# Shaping a minibinder against a GCN5-related N-acetyltransferase

The starting design is an 81-residue helical minibinder that rests mainly on its fourth helix, flanked by helix 1 and a C-terminal tail. Its target is a GCN5-related N-acetyltransferase from Waddliaceae.

Target sequence: MAENMQLKFKRLDNSIECIGFDCGEEALNKFLSLRALTEMSQRLSVTTVALDQRTASIIGFYSISPTQIAKESLSKREGRGVPYDLVPGIRIGRLAISKKYQGKGFGAKLLRHALQKCLKISEEFGGRVVVVDAKNEMVAAFYERYGFKSIKDDPLVFVLKVSTLVKIENKGDTI

Starting design: MKEEKFGPIYNLLAKGKIKEARELAEKYYEEYKDSDDEKLVEALGQFVYELIPEFEKNPDNDDLLDKAQRIIYSYFLSQPL

Structure prediction before any mutation:
């Protein structure tokens, strides 16, 4: 089972060979190979790769960027207490698993790592919600299984409150 | 995948299908109650014995959906990378 493989998460840099990565979506393949480094240098997004620690093969990647979302697109609970029309957030704009590694639980590992990073970013920078985009119903079902909720205006855009990610402790609960 | 068991329960609760959510949570709790994954058993137990009974009393209480999500993510984020 691939679940026992040792993963290494690393910010994308020039040392990582991206040619040959194939998740089954040409736009995502080309983003990783042709655009991800440039977007990082332009501060448009930050890309993290998950590597097979034994072979250095790219298992998958995700990209994050700042975003904001209309409060009216959120449920009442999601927008409660926010005094702005635009709710600050952190977008996981891309998340992809190589075809070789699909169906083996690596999507969950990528999402977990990405959400932990979003929580850390929110502690230093802010961000009320994590926003994800689902390109199709299969990806939408993945996010729904993890408790994300689609926004009112778009069934393929999903949110999760960052406070949901905060560990519950005896002396305090949420940040 | 074990962490994927909670999403269906959550979705049923979000749709107001509390009986179906209870049946599914009880099914998974019985399936995993002797598992060595103590955090999984704890989270499923919170659904079966705490959260769902609260939903049955107050089916329109939106704060219970927040509680459900926090239980899910307390488990999910505790899993190894």
């Amino acid at each position: 089972m691939a679940e026992n493989m040792q993963l290494k998460f690393k910010r994308l840099d020039n040392s990582i060979e991206c040619i040959g990565f194939d998740c089954g979506e040409e736009a995502l393949n080309k983003f990783l190979s042709l655009r991800a480094l440039t977007e990082m240098s332009q501060r448009l997004s930050v890309t993290t790769v998950a590597l097979d620690q034994r072979t250095a093969s790219i298992i998958g990647f995700y990209s994050i960027s700042p975003t904001q979302i209309a409060k009216e697109s959120l449920s009442k609970r999601e927008g409660r207490g926010v005094p702005y029309d635009l709710v600050p957030g952190i977008r996981i704009g891309r998340l992809a698993i190589s075809k070789k590694y699909q169906g083996k639980g690596f999507g969950a590992k990528l999402l977990r790592h990405a959400l932990q990073k979003c929580l850390k970013i929110s502690e230093e920078f802010g961000g009320r919600v994590v926003v994800v985009d689902a390109k199709n119903e299969m990806v939408a079902a993945f996010y729904e299984r993890y408790g994300f909720k689609s926004i009112k205006d778009d069934p393929l855009v999903f949110v999760l409150k960052v406070s949901t990610l905060v560990k519950i402790e005896n002396k305090g609960d949420t940040i | 995948m074990k962490e994927e068991k909670f999403g269906p329960i959550y979705n049923l609760l979000a749709k107001g299908k509390i009986k179906e959510a209870r049946e599914l949570a009880e099914k998974y709790y019985e399936e995993y109650k002797d598992s060595d994954d103590e955090k999984l058993v704890e989270a499923l137990g919170q659904f079966v014995y705490e959260l769902i009974p609260e939903f049955e009393k107050n089916p329109d209480n939106d704060d219970l959906l927040d509680k459900a999500q926090r239980i899910i993510y307390s488990y999910f984020l505790s899993q190894p990378l």

Early in helix 4, binder aspartates pair with target Arg77, Arg80 and Lys161. Farther along, binder Tyr73, Phe76 and Leu77 cover a largely nonpolar surface that includes target Leu111, Leu115, Tyr146 and Leu165. The tail lies over target Arg112.

All structures and binding changes here are computed by a model, not measured. Each variant is compared with the working design, the best so far.

## Design 1: A14E and I72Q

Neither Ala14 in binder helix 1 nor Ile72 in helix 4 touches the target consistently. With A14E and I72Q, the binder is predicted to bind more strongly than the starting design.

Glu14 forms a salt bridge with target Lys149, and Gln72 hydrogen-bonds to the backbone of target Arg145. Either new polar contact could explain the gain. Both substitutions are kept.

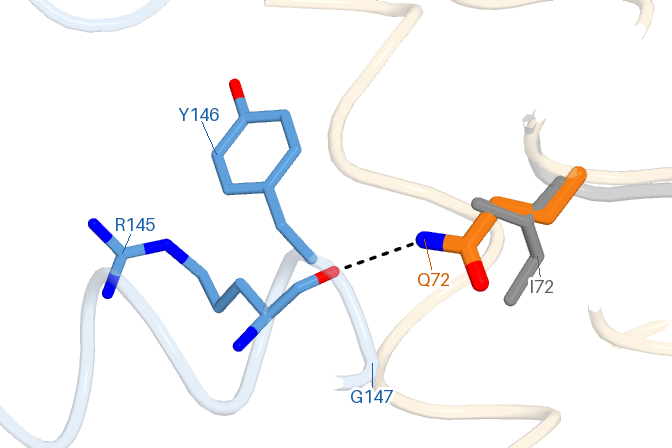
I72Q beside target Arg145, Tyr146 and Gly147, with the old side chain gray, the new one orange and target residues blue. The close-ups each come from a single predicted structure, whose polar contacts are dashed; only those that persist from model to model count as bonds in the text.

## Design 2: Y10E and P80I

Binder Tyr10 hydrogen-bonds to target Arg77, while the tail's Pro80 bonds through its backbone to target Arg112. Assessed against the target, the variant is expected to bind far less strongly than the working design.

No reliable pose emerges, so contacts cannot explain why. Losing the aromatic ring or proline's stiffness may contribute.

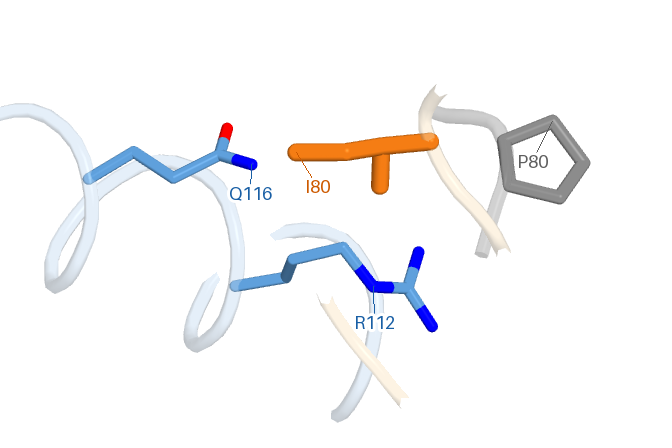
P80I laid onto the earlier pose, near target Arg112 and Gln116.

## Design 3: K67E and F76L

In helix 4, Lys67 rests against target Thr174, and Phe76 against target Ala108, Arg112 and Tyr146. With K67E and F76L, predicted binding suffers greatly.

The binder cannot be placed with confidence. Leucine may underfill the ring's site, although the charge reversal could also matter.

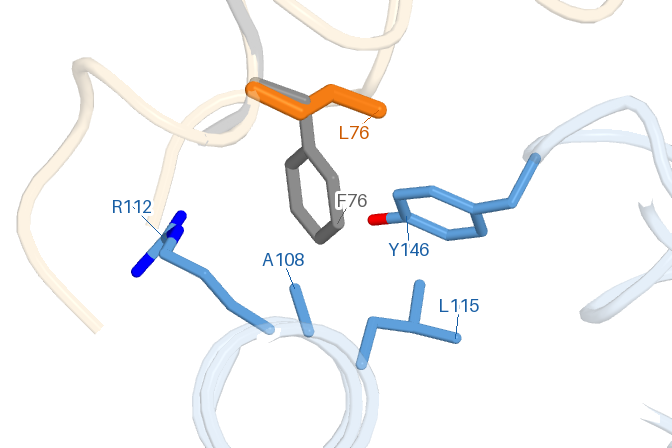
F76L laid onto the earlier pose, among target Ala108, Arg112, Leu115 and Tyr146.

## Design 4: Q69H and Y73M

Binder Gln69 hydrogen-bonds to the backbone of target Gly147. One turn along, Tyr73 bonds to the backbone of target Tyr146 and touches target Leu115, Leu160, Thr164 and Leu165. Q69H with Y73M gives a stronger predicted binder than the working design.

His69 takes over the bond to target Tyr146 and lies against target Gly147, Leu160 and Thr164, while Met73 touches that same threonine. A compact polar ring beside a flexible nonpolar chain may fit this surface better. Both are carried forward.

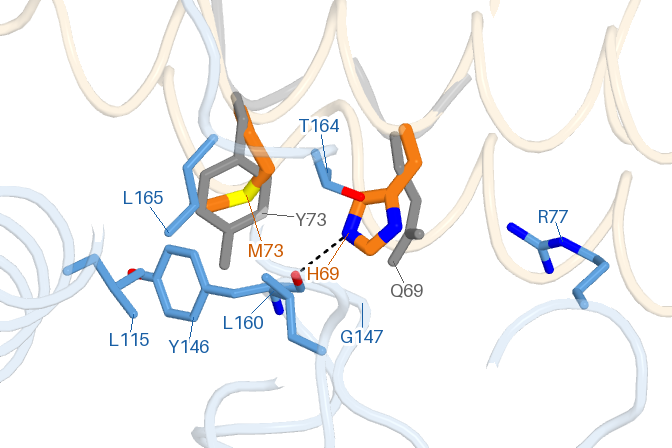
Q69H and Y73M facing target Tyr146, Gly147, Leu160 and Thr164.

## Design 5: E3D and E54A

Binder Glu3 forms a salt bridge with target Arg112, whereas Glu54 in helix 3 has no steady partner. The E3D and E54A variant is modelled to bind about as strongly as the working design.

Asp3 retains the bridge and Ala54 stays uninvolved, which probably explains the similarity. Neither is adopted here.

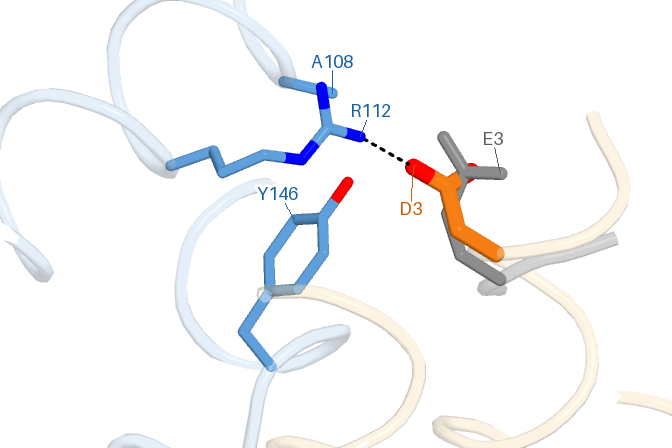
E3D near target Ala108, Arg112 and Tyr146.

## Design 6: L65I and R70A

In helix 4, Leu65 leans on target Arg77. Binder Arg70 lies along target Thr164 and Ile168 and hydrogen-bonds to the backbone of target Val166. Under L65I and R70A, computed binding suffers.

Ile65 preserves its contact, but Ala70 hardly reaches the target and loses the hydrogen bond. Shortening the arginine is the likelier cause, though it is not isolated.

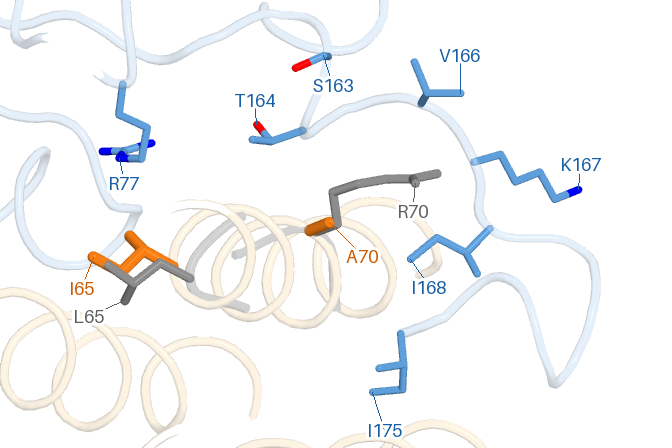
L65I and R70A with target Arg77, Thr164, Val166 and Ile168.

## Design 7: R70S and L77D

Binder Arg70, which reaches target Val166, changes together with Leu77, which packs against target Arg112 and Leu165. The binder with R70S and L77D is predicted to be far weaker than the working design.

There is no dependable pose to inspect. Serine is probably too short to replace arginine, and burying aspartate against leucine would carry a desolvation cost.

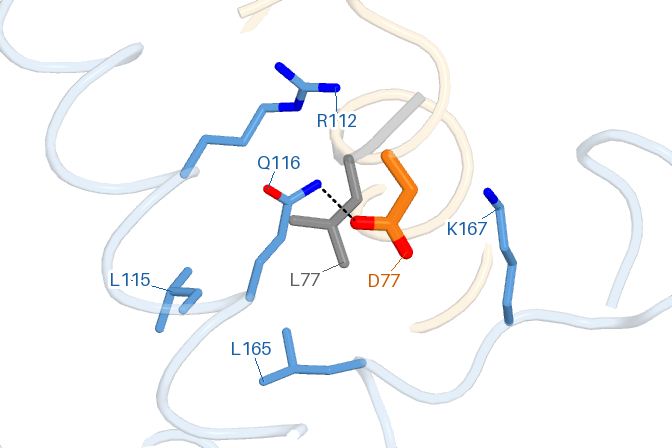
L77D near target Arg112, Leu115, Gln116 and Leu165.

## Design 8: E3Q and L81K

Binder Glu3 pairs with target Arg112, and the terminal Leu81 covers target Arg112 and His113. The E3Q and L81K variant is expected to bind less strongly than the working design.

Gln3 touches target Tyr146 but has no salt bridge, and Lys81 trades its packing for a backbone hydrogen bond to target Lys109. Removing an acid and adding a base plausibly suits this positive patch poorly.

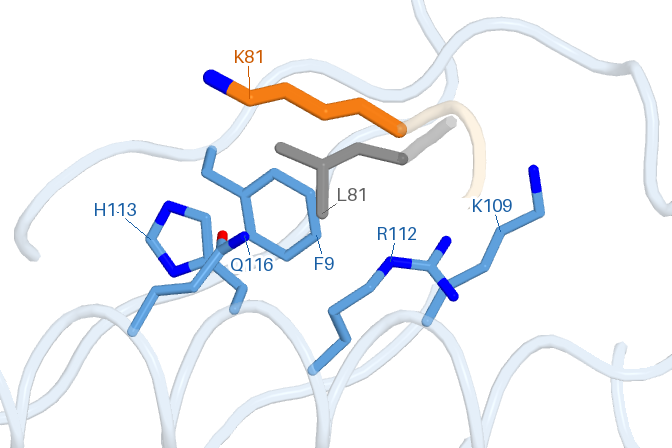
L81K beside target Lys109, Arg112 and His113.

## Design 9: N11F and F76L

Asn11 in helix 1 only grazes target Glu144, while binder Phe76 nestles among target Ala108, Leu111, Arg112 and Tyr146. With N11F and F76L, predicted binding falls sharply.

Phe11 now rests on target Glu144, but Leu76 misses target Ala108 and Leu111. Binder His69 also loses its bond to target Tyr146. An underfilled pocket is a likely cause, though a nonpolar ring beside an acid may add to it.

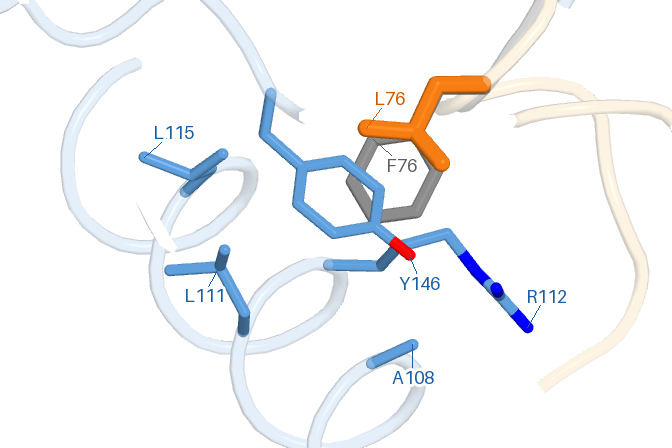
F76L among target Ala108, Leu111, Arg112 and Tyr146.

## Design 10: E42Y and L77Y

Glu42 in helix 3 brushes target Asn170, and binder Leu77 sits against target Arg112 and Leu165. E42Y with L77Y yields a much weaker predicted binder than the working design.

Its placement is uncertain. Tyrosine may be too bulky for the leucine's site, but the two substitutions cannot be separated.

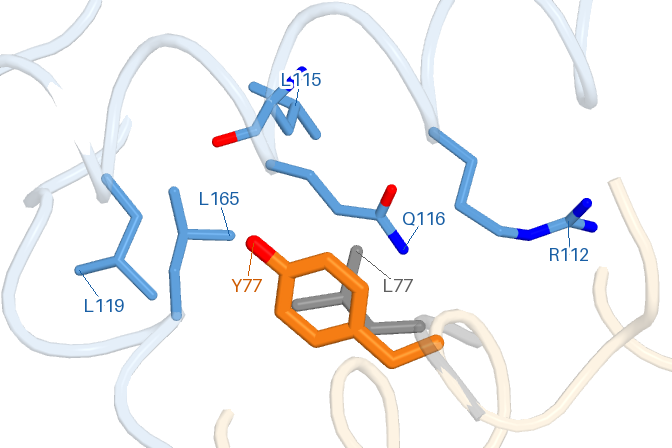
L77Y near target Arg112, Leu115, Leu119 and Leu165.

## Design 11: E4R and F76Y

Binder Glu4 forms a salt bridge with target Arg145, and binder Phe76 reaches target Ala108 and Leu111. The E4R and F76Y variant is computed to bind far less strongly than the working design.

No trustworthy complex results. Arg4 might repel its former partner, and Tyr76 might push a hydroxyl into nonpolar surroundings.

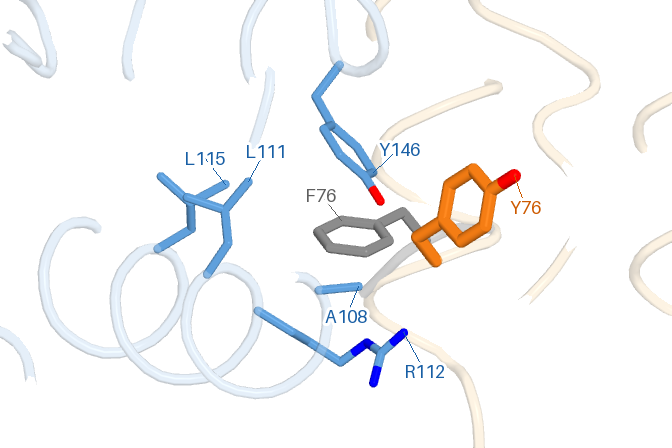
F76Y laid onto the earlier pose, among target Ala108, Leu111, Arg112 and Tyr146.

## Design 12: H69F and F76L

Binder His69 hydrogen-bonds to the backbone of target Tyr146, a residue that binder Phe76 also touches. After H69F and F76L, modelled binding suffers heavily.

The pose is unresolved, but the Phe69 side chain could not supply that hydrogen bond. F76L has now accompanied large losses with three different companions, which suggests that the ring at position 76 matters.

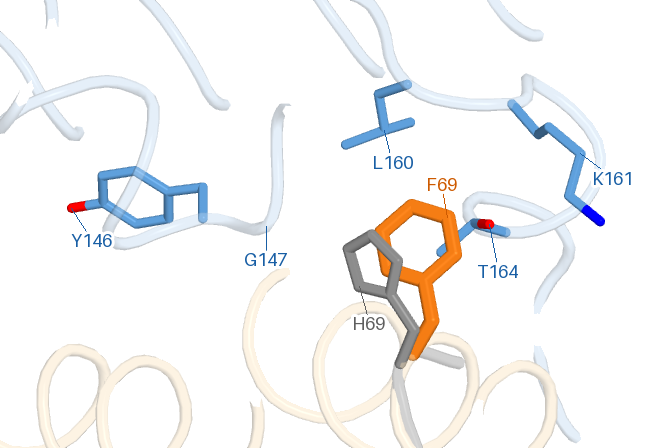
H69F laid onto the earlier pose, near target Tyr146, Gly147, Leu160 and Thr164.

## Design 13: R70T and L81M

Binder Arg70 spans target Thr164, Val166 and Ile168, and binder Leu81 meets target Arg112 and His113. With R70T and L81M, the binder is predicted to be weaker than the working design.

Met81 keeps the leucine's partners, whereas Thr70 only skims target Thr164. As in design 6, lost reach at position 70 seems the likelier explanation.

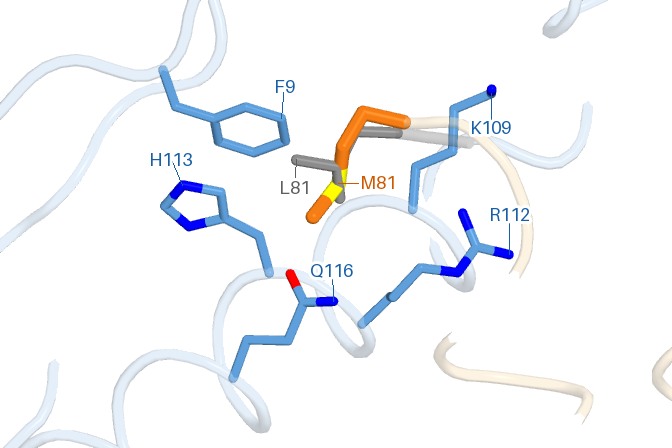
L81M beside target Lys109, Arg112 and His113.

## Design 14: D66Y and R70V

Binder Asp66 bridges target Arg77 and Lys161, one turn from Arg70 and its bond to target Val166. The D66Y and R70V variant is expected to bind much less strongly than the working design.

No clear binding mode is found. Tyrosine lacks the charge for those bridges and valine lacks arginine's length, so both may contribute.

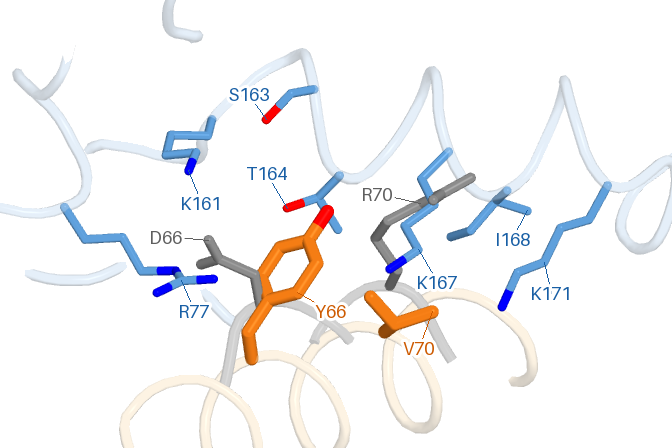
D66Y and R70V with target Arg77, Lys161, Thr164 and Ile168.

## Design 15: E3D and F6L

In helix 1, Glu3 pairs with target Arg112, and Phe6 makes no lasting target contact. With E3D and F6L, predicted binding improves.

Asp3 keeps the bridge and Leu6 stays off the interface, so their own contacts do not explain the gain. Elsewhere, binder Lys15 gains a salt bridge with target Glu144, binder Glu4 meets target Tyr146, and binder His69 shifts its hydrogen bond to target Gly147, while some other helix 1 contacts lapse. The helix may have settled differently. Both substitutions are kept.

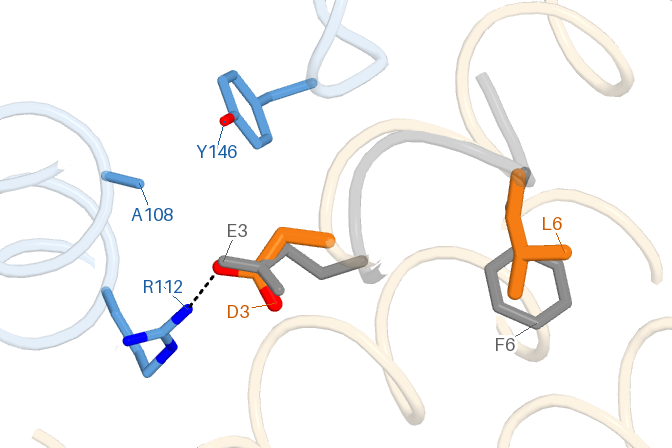
E3D and F6L with target Ala108, Arg112 and Tyr146.

## Design 16: K15H and D62R

Binder Lys15 pairs with target Glu144, while Asp62 in helix 4 touches target Arg77 and pairs with target Arg80. K15H with D62R makes a far weaker predicted binder than the working design.

Both salt bridges disappear: His15 has no steady partner, and Arg62 scarcely meets target Arg77. Histidine is shorter than lysine and mostly neutral, and the new arginine probably faces repulsion.

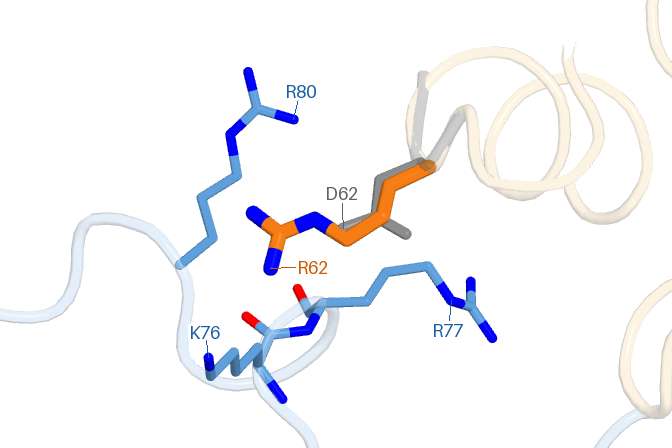
D62R near target Lys76, Arg77 and Arg80.

## What this target wants from a binder

Design 15 is the best overall, with far stronger predicted binding than the start and a confidently modelled interface. It carries E3D, F6L, A14E, Q69H, I72Q and Y73M.

Final design: MKDEKLGPIYNLLEKGKIKEARELAEKYYEEYKDSDDEKLVEALGQFVYELIPEFEKNPDNDDLLDKAHRIQMSYFLSQPL

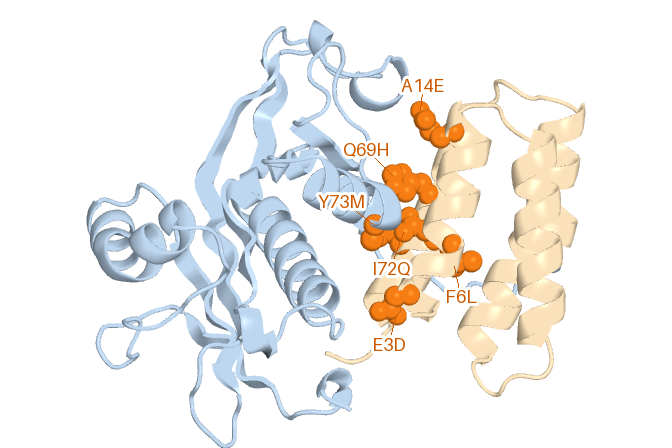
The final complex, with the target pale blue, the binder pale orange and side chains that differ from the start as orange spheres.

Because substitutions come in pairs, preferences at single positions are inferences. The predictions favor a nonpolar core on binder helix 4, with Phe76 filling the site by target Ala108 and Leu111, and Met73 and Leu77 covering target Leu165. Beside it, they favor side chains that hydrogen-bond to the target's backbone: His69, Gln72 and the long Arg70.

Around that core, they favor complementary charges. Acids at binder positions 62 and 66 face target Arg77, Arg80 and Lys161, and acids at 3, 4 and 14 meet target Arg112, Arg145 and Lys149, respectively. Binder Lys15 answers target Glu144, and the tail's Pro80 and Leu81 lie over target Arg112.

The predictions disfavor designs that shorten binder Arg70, put leucine or tyrosine at 76, put aspartate or tyrosine at 77, or remove or reverse the paired charges.